User: The target is the putative HTH-type transcriptional regulator YttP from Roseimaritima.

Target sequence: MAQPVPEDDTRRRILDAAGPIFAQMGFSKATVRDICSAAKVNVASVGYHFGDKMGLYLSLVRQIRKAREAAFPMPELEGTAEQHLYQQVYLLLQRMQSGDCSGWEAQLMMREMQNPTEAFREMVEEYFRPLFERIQQTAAEILQAPVAPHQLEQIALSIVGQCFHFRVSEKTIQQLIPAPRLSAHYGLEDLACHVSAFTLASLTSASYNECLSRFHESSCHE

Starting binder: GPEQLVKEAKNAAHGDPKYINQAEEVLEQYEAGEITKEEFEDQQVDIENQALDKHGLAYAVFWQAF

Computed backbone of the complex, before any changes:
Amino acid sequence: MAQPVPEDDTRRRILDAAGPIFAQMGFSKATVRDICSAAKVNVASVGYHFGDKMGLYLSLVRQIRKAREAAFPMPELEGTAEQHLYQQVYLLLQRMQSGDCSGWEAQLMMREMQNPTEAFREMVEEYFRPLFERIQQTAAEILQAPVAPHQLEQIALSIVGQCFHFRVSEKTIQQLIPAPRLSAHYGLEDLACHVSAFTLASLTSASYNECLSRFHESSCHE
Amino acid sequence: GPEQLVKEAKNAAHGDPKYINQAEEVLEQYEAGEITKEEFEDQQVDIENQALDKHGLAYAVFWQAF
């Protein structure tokens, strides 16, 4: 029961108490007083360690993201651009199919996505954008032709969207696909291969740019 | 303020009239003096939590990818 109070321990106790409280009550309703009471620390401790309630909330978001990166790190991309594509698709599927969406971390992130705070801009710029840009870079390397920025953006979003669909629509897919085929062909590696091959075929045949030209002929000319 | 909590509950509802109607009914009770400020706040947060449990999966999955 002896409890030295080093700076790290007090800071950690506040964060541990804050997570469930922000998740359950939301940023707007949660108070520094409630958090400090639950952490069994002086109310002044939040000001000292975090500045204010928003600083505490931002620190919590950063901690959650750091833990997620440690659990599912972006691998060192090795080999060809095609192998990079597979590694990125595999990571997306792995991350989306992992994790317990019933915990307070998931609830807090659901709240942030639905009702953005100042943390949302940081989440986009520090976490979403780097992966989004790496996927675009991989697509550009595969295409090896000049393309407009929006084309790379749409390709990357389509890759993410395919991966996303398998998790979000899981119950519908389980009804559409007979169980033996689902067991045999819808594992993580099977889906990673499918999404990668589908994307690669689209990008490496001259057909992607050619097909775009067909749809952009008369109606998209100035 | 009270409008912020109602907005948060409605955003989580994703158009589901069950949760939108509940959030509006609780606001009406508060404005009529039938419930306290604390009861109003607790009930709005509870509505938001129920809506997130029902409709929030896509956002959790999206966030987990990044």
């Amino acid at each position: 029961m002896a409890q030295p109070v080093p700076e790290d321990d007090t800071r950690r106790r506040i964060l541990d108490a804050a997570g469930p409280i922000f998740a359950q009550m939301g940023f707007s309703k949660a108070t520094v007083r409630d958090i400090c009471s639950a952490a069994k620390v002086n109310v002044a401790s939040v000001g000292y360690h975090f500045g204010d309630k928003m600083g505490l909330y931002l620190s919590l978001v950063r901690q959650i993201r750091k833990a997620r990166e440690a659990a599912f790190p972006m691998p060192e991309l090795e080999g060809t651009a095609e192998q990079h594509l597979y590694q990125q698709v595999y990571l997306l599927l792995q991350r989306m199919q992992s994790g317990d969406c019933s915990g307070w971390e998931a609830q807090l992130m659901m709240r942030e996505m639905q009702n953005p705070t100042e943390a949302f801009r940081e989440m986009v710029e520090e976490y979403f954008r780097p992966l989004f840009e790496r996927i675009q870079q991989t697509a550009a390397e595969i295409l090896q032709a000049p393309v407009a920025p929006h084309q790379l953006e749409q390709i990357a979003l389509s890759i993410v969207g395919q991966c996303f669909h398998f998790r979000v629509s899981e119950k519908t897919i389980q009804q559409l696909i007979p169980a033996p085929r689902l067991s045999a062909h819808y594992g993580l590696e099977d889906l990673a291969c499918h999404v990668s091959a589908f994307t690669l075929a689209s990008l490496t045949s001259a057909s992607y740019n050619e097909c775009l030209s067909r749809f952009h002929e008369s109606s998209c000319h100035e | 303020g009270p409008e912020q909590l109602v907005k948060e509950a409605k955003n989580a509802a994703h158009g589901d009239p069950k949760y939108i109607n509940q959030a509006e009914e609780v606001l009406e009770q508060y404005e009529a003096g039938e419930i306290t400020k604390e009861e109003f706040e607790d009930q709005q947060v509870d509505i938001e939590n129920q809506a997130l449990d029902k409709h929030g999966l896509a956002y959790a999955v999206f966030w987990q990818a990044f």

Expert: All structures and outcomes here are computed predictions, not laboratory measurements.

User: How does a mutant with Glu41Asp, Ala58Asp and Ala65Glu compare with the start?

Expert: It is predicted to bind more weakly, with no reliable pose. In binder helix 3, Glu41 lies against target Lys29, Ala58 against target Phe164 and Val168, and Ala65 against target Met96. Putting acids on those greasy surfaces may be costly.

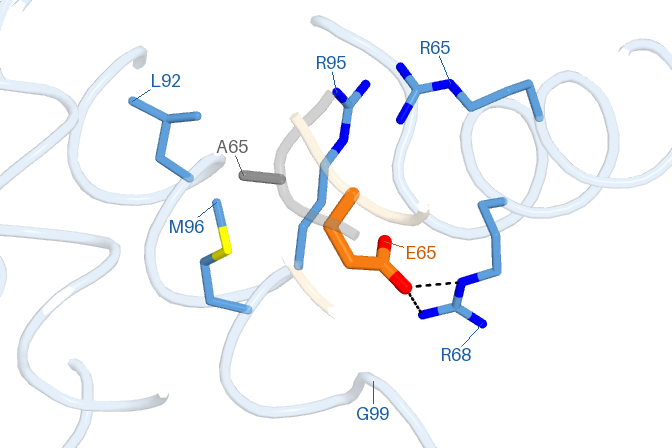
Ala65Glu near target Arg95 and Met96, with the old side chain gray, the new one orange and target residues blue. Here and below, any dashes link polar atoms that lie close in one sampled model; only those that persist from model to model count as bonds in the text.

User: What about His14Tyr, Val45Met, Glu48Ala and Ala60Val?

Expert: These changes are predicted to be very damaging, leaving the pose uncertain. Alanine cannot keep binder Glu48's salt bridge to target Arg111, and valine may crowd Ala60's spot against target Cys101 and Met110. Their separate effects are unknown.

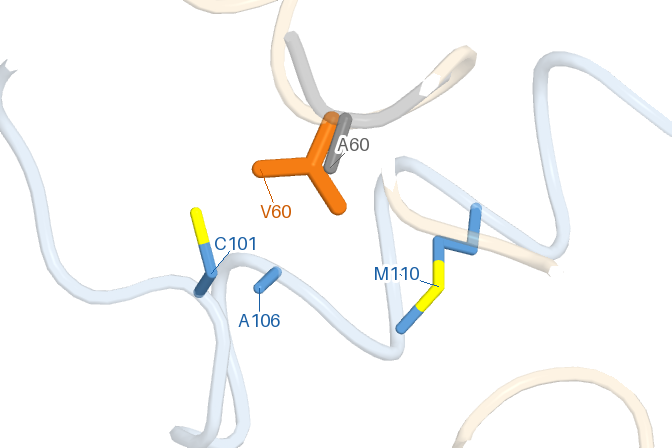
Ala60Val with target Cys101, Ala106 and Met110.

User: And Glu48Asp alone?

Expert: It is predicted to impair binding. The shorter acid keeps the salt bridge to target Arg111 but loses a hydrogen bond to target Asn115, suggesting that reach matters.

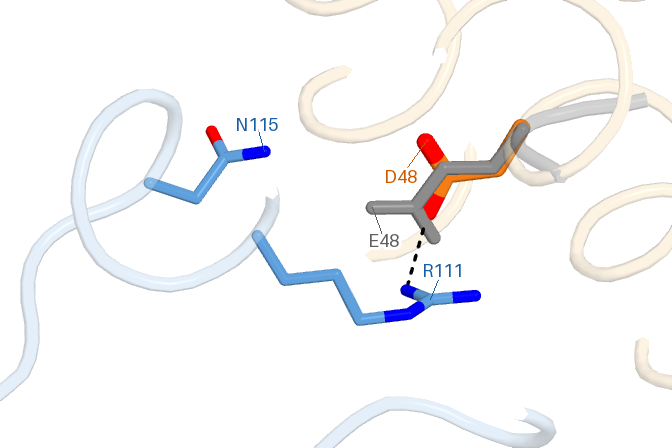
Glu48Asp with target Arg111 and Asn115.

User: How do Val45Leu, Ala60Gly, Phe62Leu and Phe66Lys fare?

Expert: Much weaker binding is predicted, without a dependable pose. Binder Phe62 nestles against target Met113, Phe128 and Phe164, and the terminal Phe66 against target Phe128, Leu131 and Val160. Removing both rings and adding a charge plausibly spoils that hydrophobic fit.

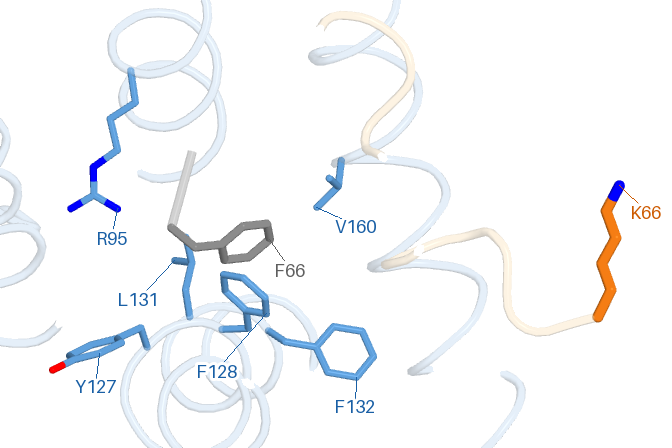
Phe66Lys, laid onto the earlier design's pose, with target Phe128, Leu131 and Val160.

User: What does His14Asn do?

Expert: It is predicted to be tolerated, with little difference, so the start remains the incumbent. In a binder loop, His14 hydrogen-bonds to target Gln114, which asparagine only grazes. That bond seems dispensable.

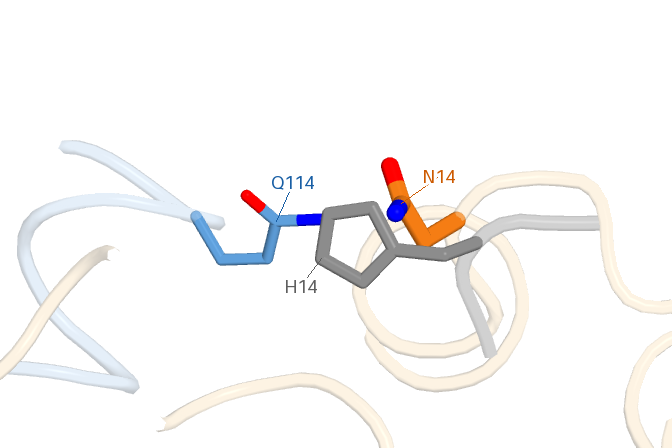
His14Asn with target Gln114.

User: What about Ala12Tyr, Ala58Pro and Trp63Tyr?

Expert: This mutant is predicted to bind more tightly and becomes the incumbent. In binder helix 1, Ala12 hardly reaches target Gln114, whereas tyrosine lies against target Arg111, Gln114 and Asn115 and hydrogen-bonds to the arginine and asparagine. A ring with a hydroxyl suits such a polar surface.

Binder Pro58 keeps alanine's partners, while Tyr63 retains target Arg65 and Met109 and adds Arg68 and Phe128. No change can be credited alone. Binder Glu48 loses its bond to target Asn115, so that bond is apparently not essential.

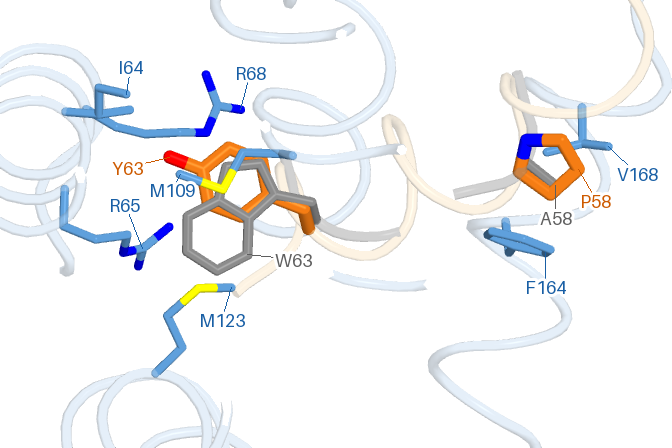
Trp63Tyr and Ala58Pro with target Arg65, Arg68, Met109, Phe164 and Val168.

User: And His14Gln on that background?

Expert: The change is predicted to be advantageous and is carried forward. Glutamine, like asparagine, gives up the hydrogen bond and only brushes target Gln114, so the contacts do not explain the gain.

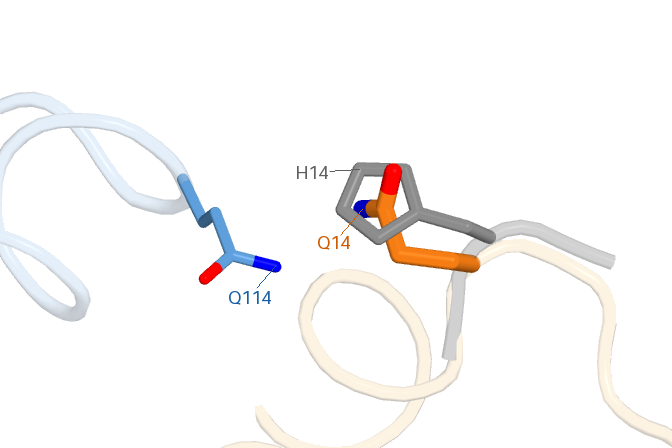
His14Gln with target Gln114.

User: What happens with Val45Ile, Leu52Phe, Gln64Phe and Phe66Trp?

Expert: They are predicted to impair binding severely, and no trustworthy pose emerges. Every side chain grows at an existing contact, including binder Leu52 against target Met110 and Arg111, and Gln64 against target Arg68 and Gly99. Crowding is a possible cause.

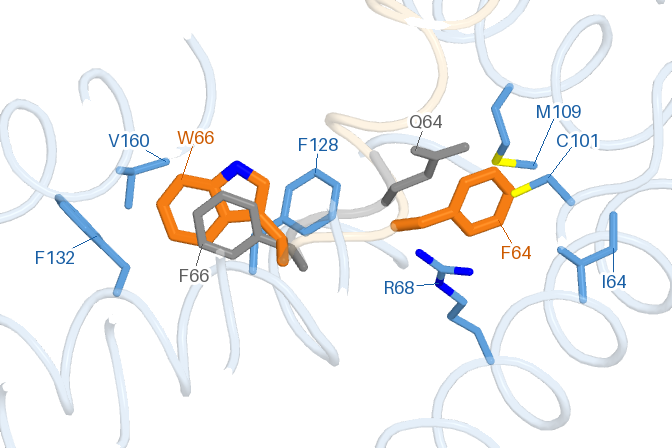
Phe66Trp and Gln64Phe with target Arg68, Phe128, Phe132 and Val160.

User: How about Ala60Val, Val61Tyr and Tyr63Asp?

Expert: This mutant is predicted to bind far more weakly, with its placement unresolved. Tyrosine may not fit where binder Val61 meets target Met96, Phe164, Arg167 and Val168. Aspartate also replaces binder Tyr63's ring with a charge beside nonpolar target Met109 and Phe128.

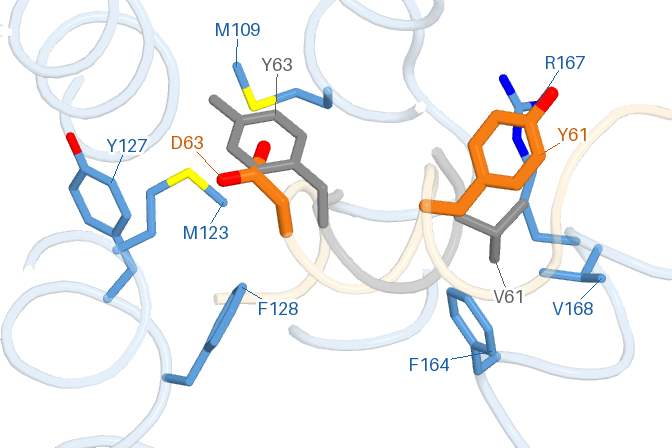
Tyr63Asp and Val61Tyr with target Met109, Phe128, Phe164 and Val168.

User: And Leu5Ser, Ala60Ser, Phe62Tyr and Tyr63Lys?

Expert: The set is predicted to be highly damaging, with no convincing pose. Each change adds polarity at a packing contact, from binder Leu5 on target Lys29 to binder Phe62 on target Met113 and Phe128. Burying polar groups without partners could explain the loss.

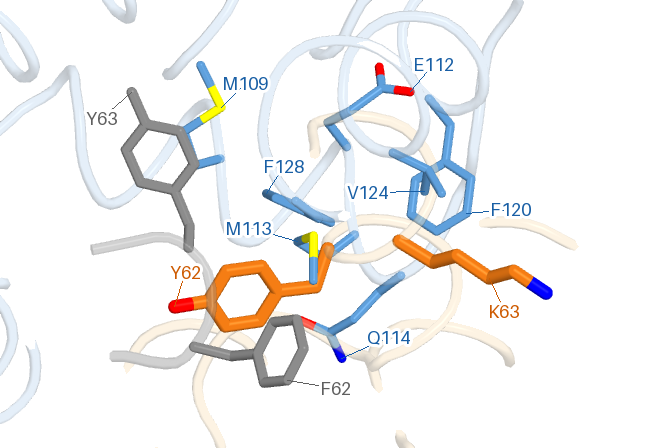
Phe62Tyr and Tyr63Lys, laid onto the earlier design's pose, with target Met109, Met113 and Phe128.

User: What do Pro2Val, His55Tyr, Leu57Tyr and Tyr59Phe do?

Expert: Together they are predicted to improve binding, making this mutant the incumbent. In binder helix 3, Tyr57 keeps leucine's contact with target Cys101, reaches target Val168 and hydrogen-bonds to target Arg167. Binder Phe59 stays against target Met113 and Gln114, while positions 2 and 55 have no steady contact before or after.

Tyr57's reach and hydroxyl are a plausible source of the gain, though untested alone. The improvement comes despite some lost contacts at binder Phe62 and Phe66.

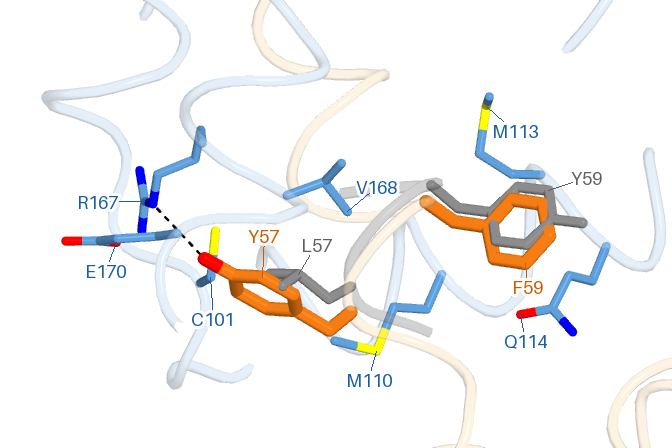
Leu57Tyr and Tyr59Phe with target Cys101, Met113, Gln114, Arg167 and Val168.

User: What about Asn49Gly?

Expert: This single change is predicted to impair binding sharply, and the pose becomes uncertain. Binder Asn49 hydrogen-bonds to target Gln107, Arg111 and the backbone of Gln24. Glycine removes the amide behind that network and may also loosen helix 3.

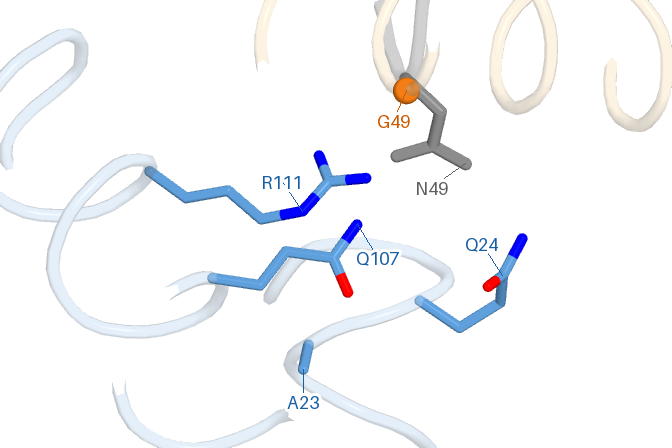
Asn49Gly with target Gln24, Gln107 and Arg111.

User: How do Tyr12Leu, Val45Tyr, Gly56Met and Ala60Phe compare?

Expert: They are predicted to be very damaging. Binder Leu12 retains only target Gln114, and binder Glu8 loses its bonds to target Ser28 and Asn115. Binder Tyr45 trades target Lys29 for Gln24, Phe60 trades target Cys101 for Ala106, and Met56 adds packing on target Met110, Met113 and Gln114. The added bulk apparently cannot make up for helix 1's lost polar contacts.

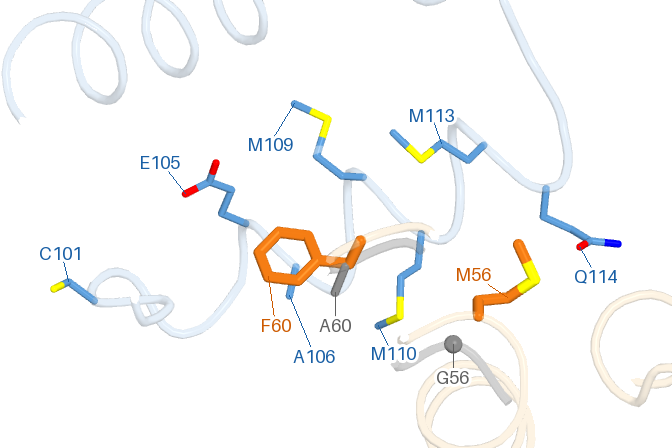
Ala60Phe and Gly56Met with target Cys101, Ala106, Met110 and Met113.

User: And Tyr12Asp, Phe62Tyr and Ala65Thr?

Expert: Far weaker binding is predicted, with no reliable pose. Aspartate removes binder Tyr12's ring from target Arg111, Gln114 and Asn115. The other changes bring hydroxyls to where the binder meets target Met113, Phe164 and Met96, surfaces that may offer them no partner.

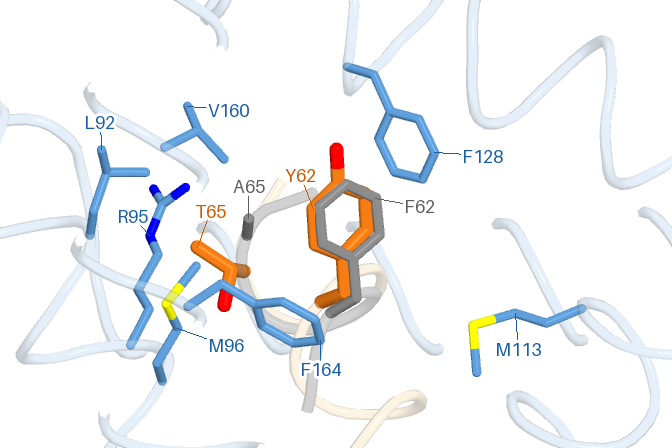
Ala65Thr and Phe62Tyr with target Met96, Met113 and Phe164.

User: What about Pro58Met, Phe59Asn, Tyr63Trp and Ala65Tyr?

Expert: This mutant is predicted to bind much more weakly. Binder Tyr65 spreads beyond target Met96 to Leu92, Val160, Cys163 and Phe164, and binder Met58 and Trp63 also add contacts. However, binder Asn59 loses target Gln114, Glu8 and Tyr12 lose hydrogen bonds to target Asn115, and Tyr57 loses its bond to target Arg167. More packing evidently need not mean a better fit.

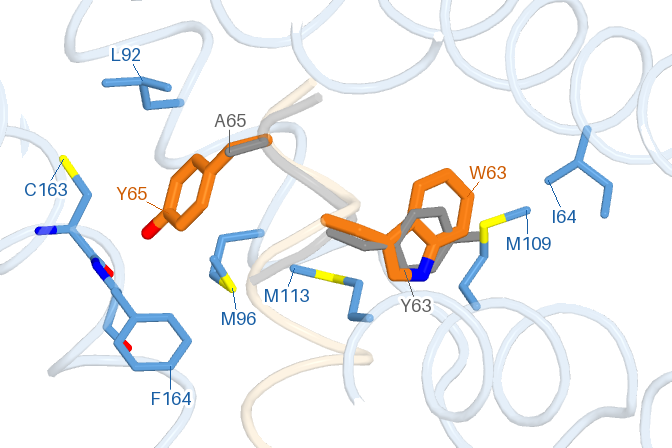
Ala65Tyr and Tyr63Trp with target Leu92, Met96, Met109 and Phe164.

User: And Phe59Leu by itself?

Expert: It is predicted to impair binding greatly. Leucine keeps target Met113 and Gln114 and even adds Met110, so the contacts do not account for the drop. A flat ring, which both tyrosine and phenylalanine provide, may be what matters.

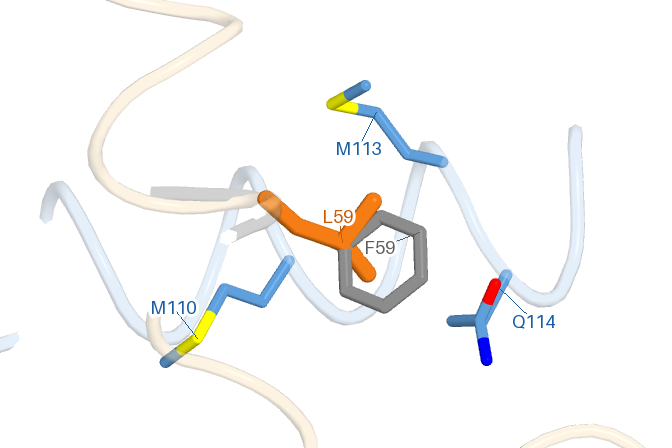
Phe59Leu with target Met110, Met113 and Gln114.

User: How do Leu5Ala, Tyr12Pro, Leu52Ile and Phe62Trp fare?

Expert: They are predicted to be severely damaging, and the pose is unresolved. Proline removes binder Tyr12's ring and hydroxyl and may kink helix 1. Tryptophan may overfill binder Phe62's place between target Met113 and Phe164.

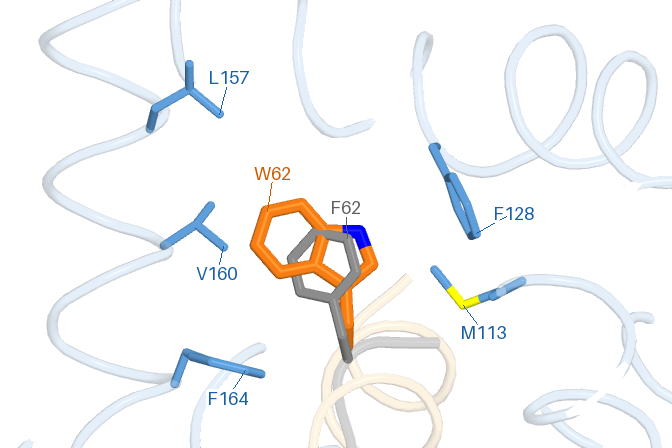
Phe62Trp with target Met113, Phe128 and Phe164.

User: Which design is best overall?

Expert: The incumbent carrying Pro2Val, Ala12Tyr, His14Gln, His55Tyr, Leu57Tyr, Ala58Pro, Tyr59Phe and Trp63Tyr. It is predicted to bind much more tightly than the start, with a confidently modelled interface.

Its sequence: GVEQLVKEAKNYAQGDPKYINQAEEVLEQYEAGEITKEEFEDQQVDIENQALDKYGYPFAVFYQAF

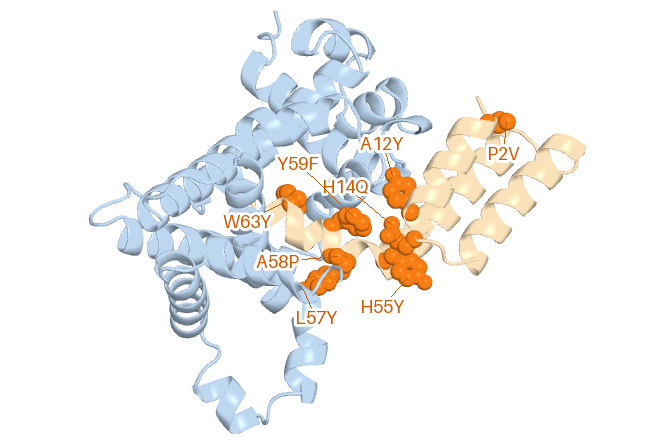
The whole final complex, with the target pale blue, the binder pale orange and side chains that differ from the start as orange spheres.

User: What does this target want from a binder?

Expert: The predictions favor a polar network beside a close-fitting hydrophobic helix end. Single changes support the binder's Asn49 amide facing target Gln24, Gln107 and Arg111, the long Glu48 acid at target Arg111, and an aromatic ring at binder position 59 against target Met113 and Gln114. Glutamine is favored at binder position 14, for unclear reasons.

Less directly, combined changes favor binder tyrosines at 12, beside target Asn115, at 57, reaching target Arg167, and at 63, against target Arg68 and Met109. They also favor keeping the binder's small Ala60 and Ala65, compact Val45 and Val61, and hydrophobic Leu52, Phe62 and Phe66.

The predictions argue against stripping binder Asn49 of its side chain, shortening Glu48 or removing the ring at 59. More tentatively, they discourage placing charges or hydroxyls on the target's greasy surfaces and enlarging residues that already fit snugly.